The target is a putative transcriptional regulator from Pseudomonas with an HlxR helix-turn-helix motif. Its binding site has a hydrophobic stretch, running from Leu4 and Leu37 through Met70 and Trp74 to Val81, bordered by charged residues such as Arg23, Lys32, Arg39, Asp82 and Arg85. All the structures here are models, so every effect on binding is a prediction rather than a measurement.

The target sequence: MGILHALGVYGTMRHAEIKRQMRGVTQRMLTKTLRSLERDGLLIRREFGEVPPRVEYELTPLGMGLLVRMSPVWTWVVENVDDIRKARRAFDSQVDQKPSWQVPTPMAVDSEVP

The starting binder, a 75-residue miniprotein: SPPRRRRRFLFTLLVLFLRFARSQFRAKFGPNAVPVDVDYDKYDPDDPTDEDLEELMELILDAGEKTKRALAAAA

The two are predicted to dock like this:
Amino acid sequence: MGILHALGVYGTMRHAEIKRQMRGVTQRMLTKTLRSLERDGLLIRREFGEVPPRVEYELTPLGMGLLVRMSPVWTWVVENVDDIRKARRAFDSQVDQKPSWQVPTPMAVDSEVP
Amino acid sequence: SPPRRRRRFLFTLLVLFLRFARSQFRAKFGPNAVPVDVDYDKYDPDDPTDEDLEELMELILDAGEKTKRALAAAA
Repeated sequence: MGILHALGVYGTMRHAEIKRQMRGVTQRMLTKTLRSLERDGLLIRREFGEVPPRVEYELTPLGMGLLVRMSPVWTWVVENVDDIRKARRAFDSQVDQKPSWQVPTPMAVDSEVP
Repeated sequence: SPPRRRRRFLFTLLVLFLRFARSQFRAKFGPNAVPVDVDYDKYDPDDPTDEDLEELMELILDAGEKTKRALAAAA
């Protein structure tokens, strides 16, 4: 479960709770990612003056907005991946048969040409 | 510098997107299922290269392909 998705489902979470949801992530990488998300305004970090210190993370409205929009984009990727791969193979086959300085061949003459 | 700042932003978005893809895959196929193996430790998130961004895009497509095949197999 991704960071934004976990925060969207479970609400406020501590660092260790997020790490448990994100199997295979190092502590260093998780810390850097959380800092980047905080810097971009996608989540809020709160630090409480307890011993030991408690740190919690929560999505902002901006972060929730991003999460909601990632789902349809991911669906589109899954639905179209075979077509994307087919287009890449066709392109790569043409490039491999032609020197790169002769590619691309203009398939459409743009209307910007007088 | 603006190009490095732009690369850092794109890197963050692509990593978020890959993690989202993994989250969706686990929701469908179980907590131990993964669509791709990603070694995030090889990257420097503070100074990603254009090649790093390209590699992340390839991994997104690989994850999409595995997800599509897994959905088809479950039908």

The binder meets the site with two helices and the loop between them. Each round makes replacements in the working design, the best binder so far, and is judged against it.

We begin with p.Arg5Glu, in the binder's first helix, where the arginine has no lasting contact with the target. Predicted affinity increases, and we carry the replacement forward. The glutamate forms a salt bridge with target Arg39, against which binder Arg8 now also packs. Reversing the charge probably suits a spot where positive groups from both proteins gather.

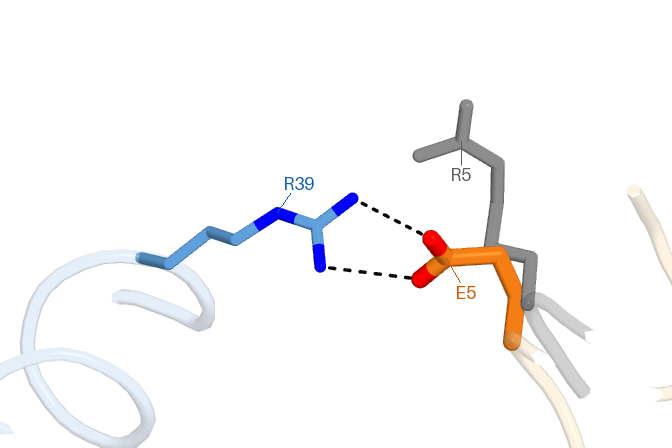
Binder p.Arg5Glu beside target Arg39, with the old side chain in gray, the new one in orange and target residues in blue. Here and below, any dashes link polar atoms that lie close in one sampled model; the text goes by what most predictions agree on, which may be fewer bonds.

Round two is p.Arg8His + p.Phe9Met + p.Asp44Glu + p.Leu61Gln. In the first helix, Arg8 touches target Ser36, Arg39 and Asp40, and Phe9 rests on Asp40. In the loop, Asp44 pairs with target Lys32, while Leu61 in the second helix lies against target Val81 and Ile84. The combination is predicted to impair binding severely. No reliable bound arrangement emerges, and this round alone cannot apportion the blame.

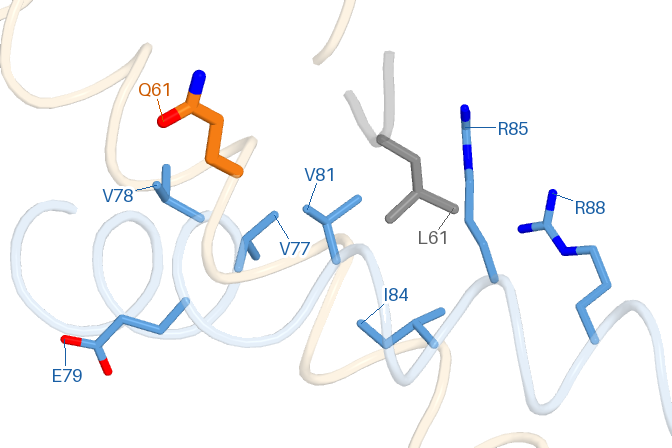
Binder p.Leu61Gln, overlaid on the earlier pose, with target Val81, Ile84, Arg85 and their neighbors.

Next comes p.Tyr43Asp, at a loop residue that only grazes target Arg28. The calculation strongly disfavors it. The binder no longer settles convincingly on the target, which so faint a contact does not explain. Perhaps the tyrosine supports the shape of the loop.

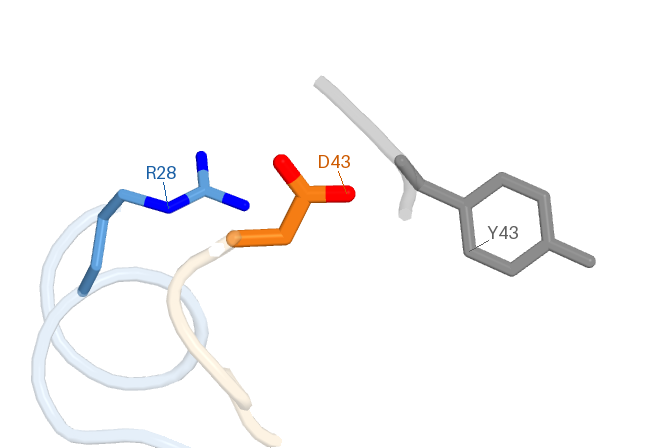
Binder p.Tyr43Asp, overlaid on the earlier pose, near target Arg28.

In round four, p.Thr67Ile replaces a second-helix threonine that sits against target Val78. Predicted affinity decreases. The isoleucine reaches target Trp74 as well as Val78, but binder Phe17 loses target Met70 and binder Gln24 loses Trp74. It seems the added hydrophobic contact comes at the expense of the first helix's fit.

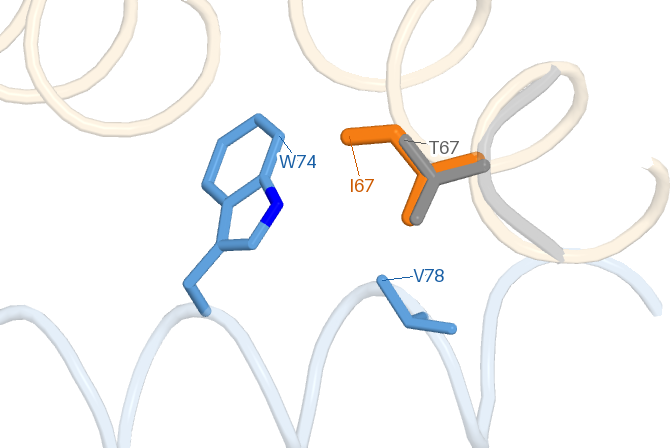
Binder p.Thr67Ile with target Trp74 and Val78.

Round five takes p.Leu61Gln by itself, removing the leucine that lies on target Val81 and Ile84. This is predicted to be highly damaging. The model finds no dependable complex, presumably because a polar amide is a poor partner for those aliphatic side chains. This replacement would be enough to account for round two, though that does not clear the other three.

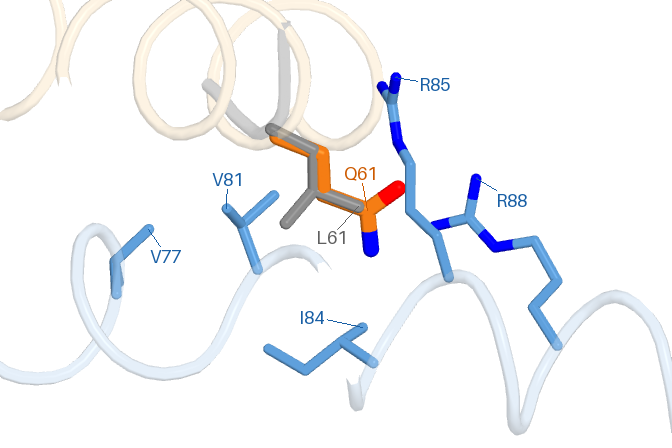
Binder p.Leu61Gln, overlaid on the earlier pose, among target Val77, Val81, Ile84, Arg85 and Arg88.

Now consider p.Phe20Leu + p.Glu58Trp. Phe20, in the first helix, nestles among target Leu67, Met70, Ser71 and Trp74, and Glu58, in the second, forms salt bridges with target Arg85 and Arg88. Predicted affinity decreases sharply. With no trustworthy complex to inspect, we can suspect either the lost aromatic ring or the lost charge.

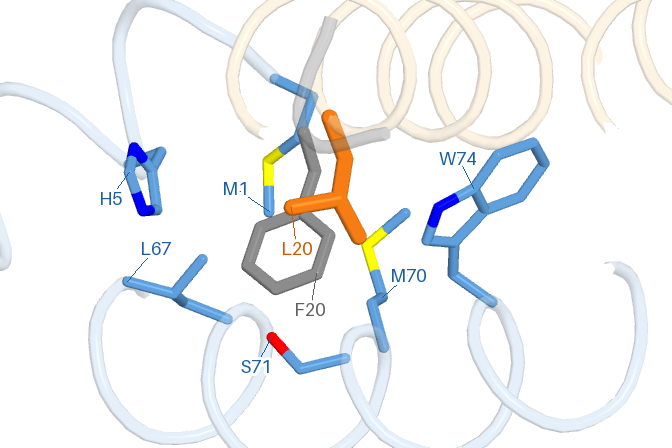
Binder p.Phe20Leu with target Leu67, Met70, Ser71, Trp74 and nearby residues.

Round seven combines p.Arg8Trp + p.Phe11Met + p.Gln24Asn + p.Arg69Tyr. In the first helix, Arg8 engages target Ser36, Arg39 and Asp40, Phe11 leans on target Met29, and Gln24 on target Trp74. Arg69, in the second helix, brushes target Asp82. The set is predicted to be harmful. Binder Trp8 still lies against target Arg39 but gives up the hydrogen bond to Ser36 and the salt bridge to Asp40. Binder Asn24 keeps its contact, while Met11 and Tyr69 hold none. The lost polar bonds are a plausible cause, though not an isolated one.

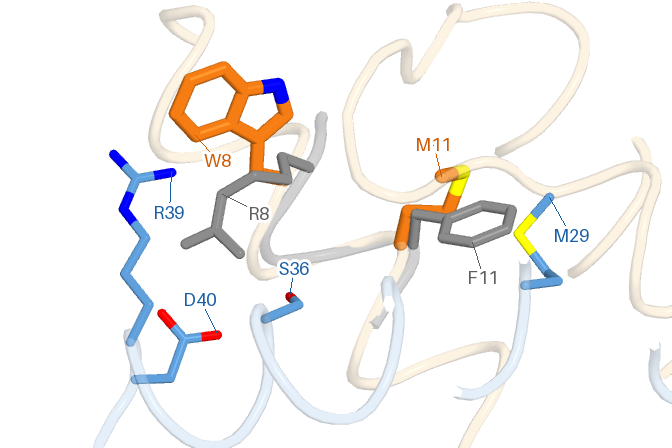
Binder p.Arg8Trp + p.Phe11Met with target Met29, Ser36, Arg39 and Asp40.

We turn to p.Val34Glu, at a loop valine with no stable partner on the target. It is predicted to improve binding, and it joins the working design. The glutamate makes a salt bridge with target Arg23, and binder Arg19 gains a hydrogen bond to that residue's backbone, although binder Phe20 slips off target Leu67. As in round one, the likely benefit is an acid placed beside a target arginine.

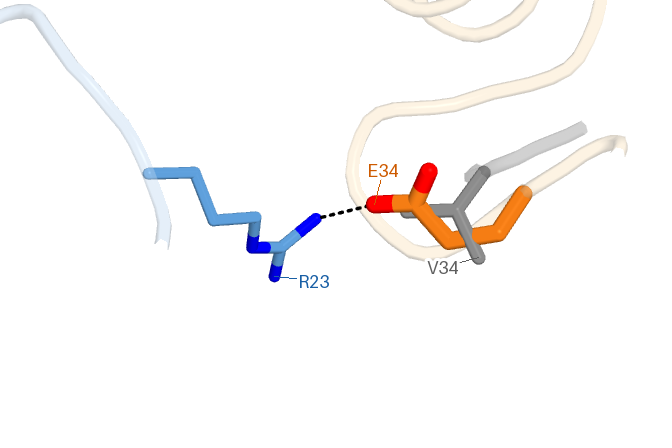
Binder p.Val34Glu beside target Arg23.

Round nine is p.Phe20Asn + p.Arg26Gln, both in the first helix. Phe20 currently contacts target Met70, Ser71 and Trp74, and Arg26 sits near the like charge of target Arg23. The pair is heavily disfavored by the calculation. Binder Asn20 retains only target Met70, and Gln26 has no persistent contact. Both variants lacking Phe20 fare very poorly, which suggests that its large ring matters, although each carries a second replacement.

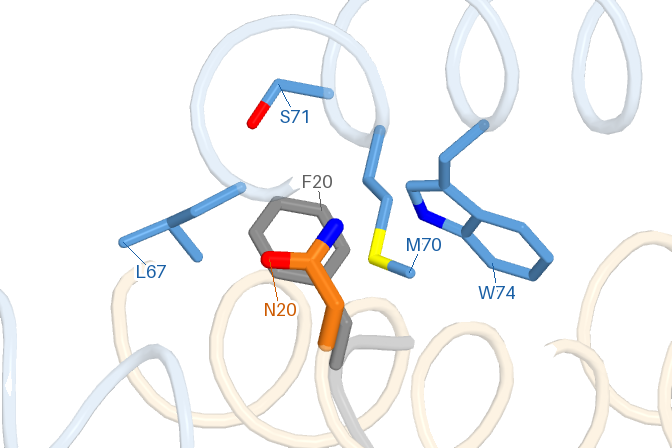
Binder p.Phe20Asn with target Leu67, Met70, Ser71 and Trp74.

In the second helix we next have p.Ala63Tyr + p.Thr67Ile, where the alanine just reaches target Trp74 and the threonine meets target Val78. These are predicted to be very damaging. No credible docking remains. Isoleucine alone cost less in round four, on a slightly different design, so the bulky tyrosine may add crowding around target Trp74.

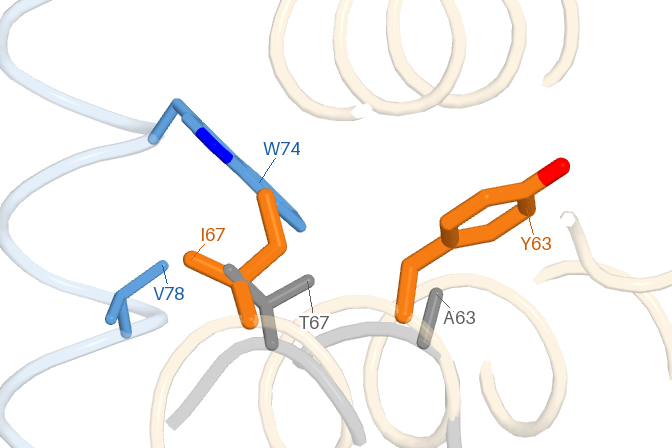
Binder p.Ala63Tyr + p.Thr67Ile with target Trp74 and Val78.

Round eleven brings p.Val15Thr + p.Arg19Gln to the first helix. Val15 has no regular target contact, while Arg19 touches target Gly2 and Met22 and hydrogen-bonds to the backbone of Arg23. The pair is predicted to be advantageous, so both stay. Binder Thr15 remains out of contact, and Gln19 bonds to the backbone of target Ile3. Binder Phe20 recovers target Leu67, and binder Ser23 bonds to target His5. The shorter, neutral glutamine may let the helix seat better, but the threonine could contribute too.

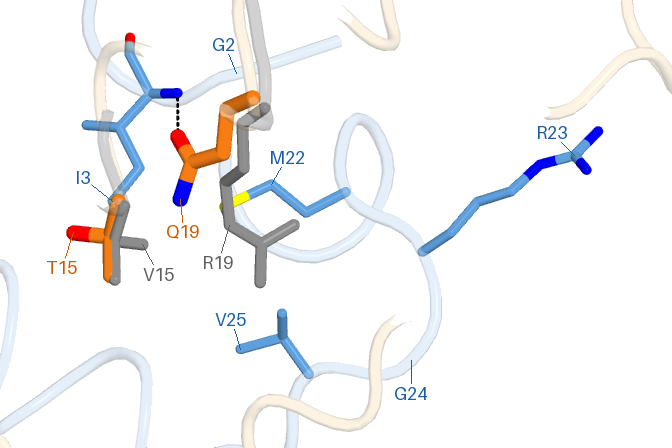
Binder p.Val15Thr + p.Arg19Gln with target Gly2, Ile3 and Met22 through Val25.

Then comes p.Phe11His + p.Ala27Met + p.Asp37Glu + p.Gly64Ala. Phe11 and Ala27 in the first helix and Asp37 in the loop have no sustained target contacts at this point. Gly64, in the second helix, skims target Trp74, Val78 and Val81. The calculation favors the set, and all four enter the working design. Binder Ala64 now fits against target Trp74, Val77, Val78 and Val81, while Met27 grazes target His5, and His11 and Glu37 stay clear. A methyl group that fills a hydrophobic gap and steadies a helix is an attractive explanation, but it is not tested alone.

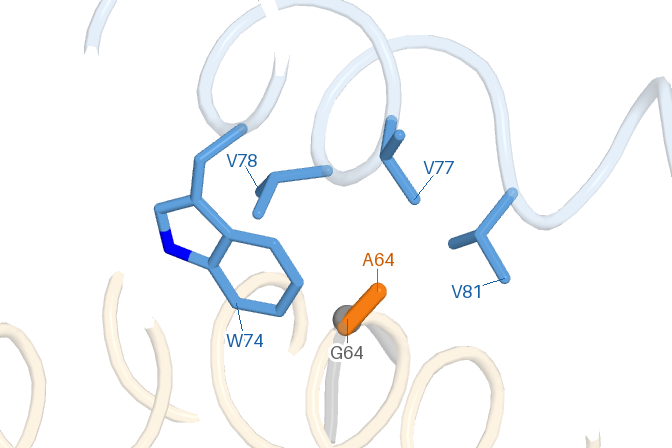
Binder p.Gly64Ala among target Trp74, Val77, Val78 and Val81.

Round thirteen, p.Arg26Lys, revisits the first-helix arginine near target Arg23. It is predicted to be tolerated, without a gain, so the arginine remains. The lysine makes no lasting contact, which suggests that the closeness of the two arginines costs little.

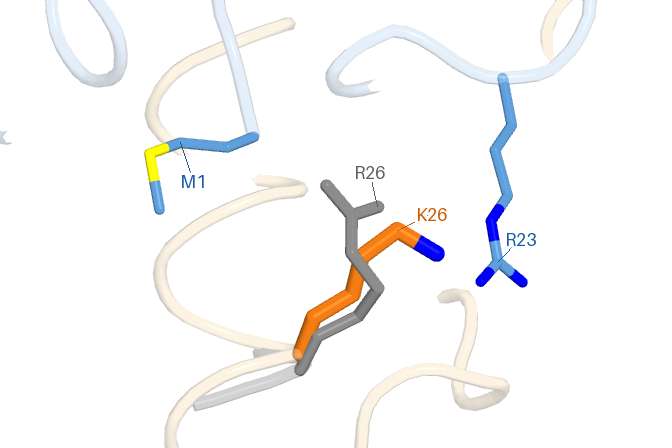
Binder p.Arg26Lys with target Met1 and Arg23.

With p.Asp62Ile, the second helix gives up an aspartate that forms a salt bridge with target Arg85. Predicted affinity is essentially unchanged, and we keep the aspartate. The isoleucine only brushes Arg85, while binder Leu61 now rests against it. This bridge appears dispensable, perhaps because binder Glu58 also pairs with that arginine.

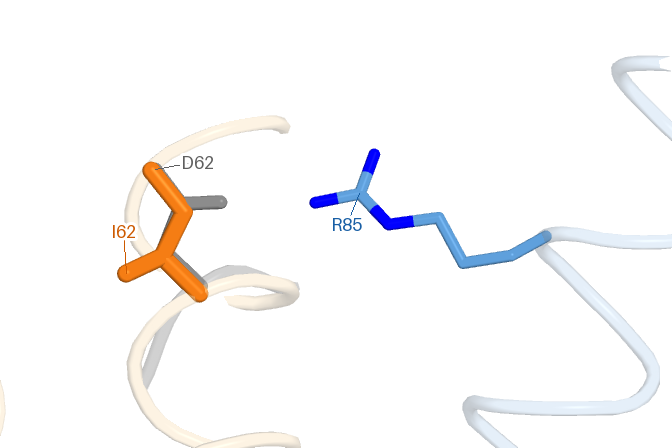
Binder p.Asp62Ile beside target Arg85.

Round fifteen is p.Pro31Ser, at a loop proline whose backbone hydrogen-bonds to target Arg23. The replacement is predicted to be harmless but brings no advantage, and it is not adopted. The serine does not maintain the bond, which therefore seems to contribute little.

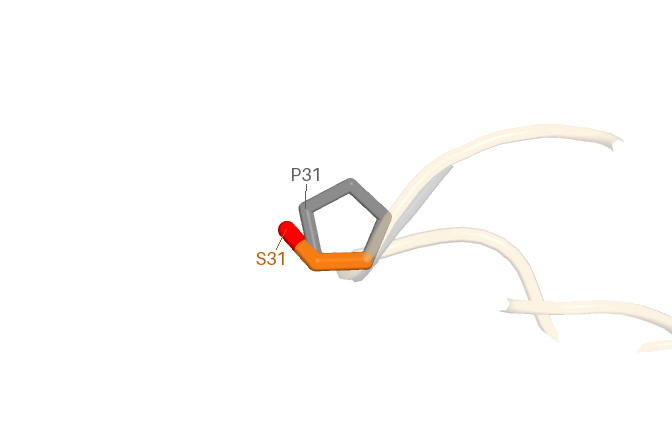
Binder p.Pro31Ser, with no target residue close enough to be drawn.

Next is p.Arg26Tyr + p.Asp41Ile. Arg26 neighbors target Arg23, and Asp41, in the loop, hydrogen-bonds to both the side chain and backbone of target Thr26 and touches Met29. Together they are predicted to impair binding. Binder Tyr26 scarcely reaches target Arg23, while Ile41 lies among target Ile3, Met22, Val25, Met29, Leu30 and Thr33. The bonds to Thr26 are gone, and binder Pro45 leaves target Met29. The new packing may not repay the loss of a polar anchor, though the tyrosine could share responsibility.

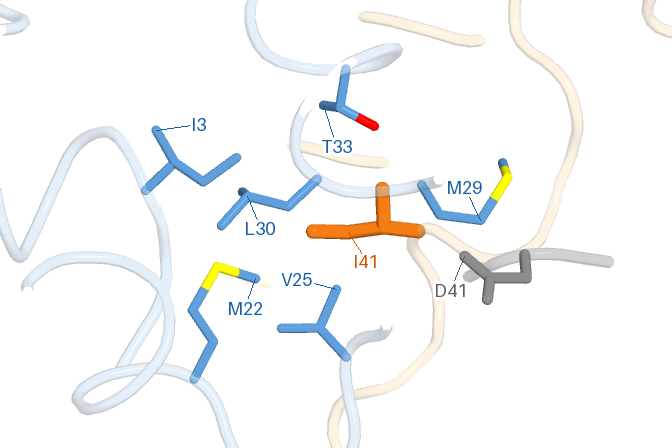
Binder p.Asp41Ile, with the old binder overlaid on the new pose, among target Ile3, Met22, Val25, Met29, Leu30 and Thr33.

Round seventeen is p.Leu13Val + p.Arg26His + p.Asn32Asp + p.Ala64Ser. Leu13, in the first helix, lightly touches target Leu66. Arg26 and the loop's Asn32 lie by target Arg23, and Ala64 sits against target Trp74, Val77, Val78 and Val81. Predicted affinity decreases. Binder Val13 and Asp32 hold no contacts, His26 grazes target Arg23, and Ser64 keeps the alanine's neighbors. A hydroxyl in those nonpolar surroundings may be costly, but the four effects cannot be separated.

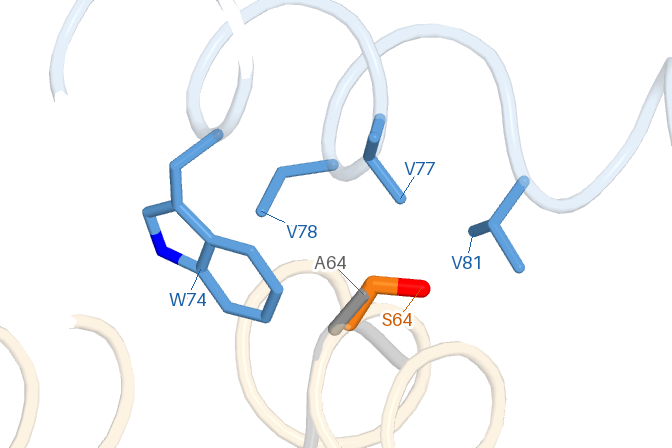
Binder p.Ala64Ser among target Trp74, Val77, Val78 and Val81.

The best design overall is the one from round twelve, carrying p.Arg5Glu + p.Phe11His + p.Val15Thr + p.Arg19Gln + p.Ala27Met + p.Val34Glu + p.Asp37Glu + p.Gly64Ala. Its interface is modeled with confidence, and it is predicted to bind far better than the starting design.

Its sequence: SPPRERRRFLHTLLTLFLQFARSQFRMKFGPNAEPVEVDYDKYDPDDPTDEDLEELMELILDAAEKTKRALAAAA

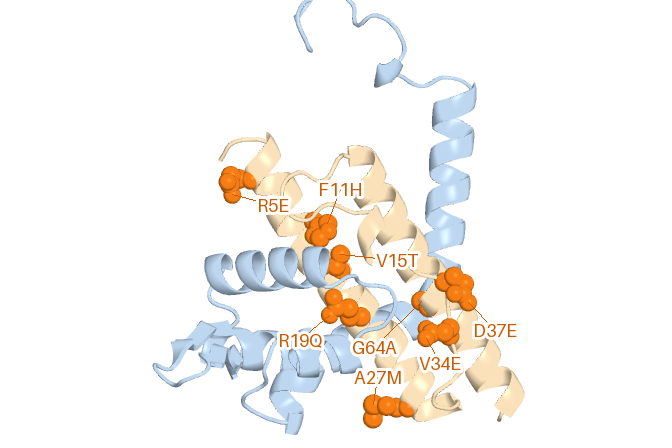
The whole final complex, with the target in pale blue, the binder in pale orange and the side chains that differ from the start as orange spheres.

So what does this target want? The predictions favor a close-fitting hydrophobic center. Binder Leu16, Phe17 and Phe20 cover the surface from target Leu4 to Trp74, and binder Leu61 meets target Val81. Of these, Leu61 has the most direct evidence, while the case for Phe20 rests on paired replacements. Near target Trp74 and Val78, they favor the compact binder residues Ala63, Ala64 and Thr67.

Around that center, the predictions favor acids that reach target arginines: binder Glu5 for Arg39 and Glu34 for Arg23, each supported by a single replacement. The preferred design also uses binder Gln19 and Asp41 to hydrogen-bond to target Ile3 and Thr26, and keeps Arg8 and Glu58, though none of these is tested alone. Binder positions 26, 31 and 62 show some freedom.

The predictions argue against polar side chains at binder positions 20 and 61, extra bulk at 63 and 67, and aspartate in place of Tyr43, however slight that tyrosine's contact looks. They also caution against adding hydrophobic contact for its own sake, since designs that gain it while losing existing interactions can be predicted to bind less well.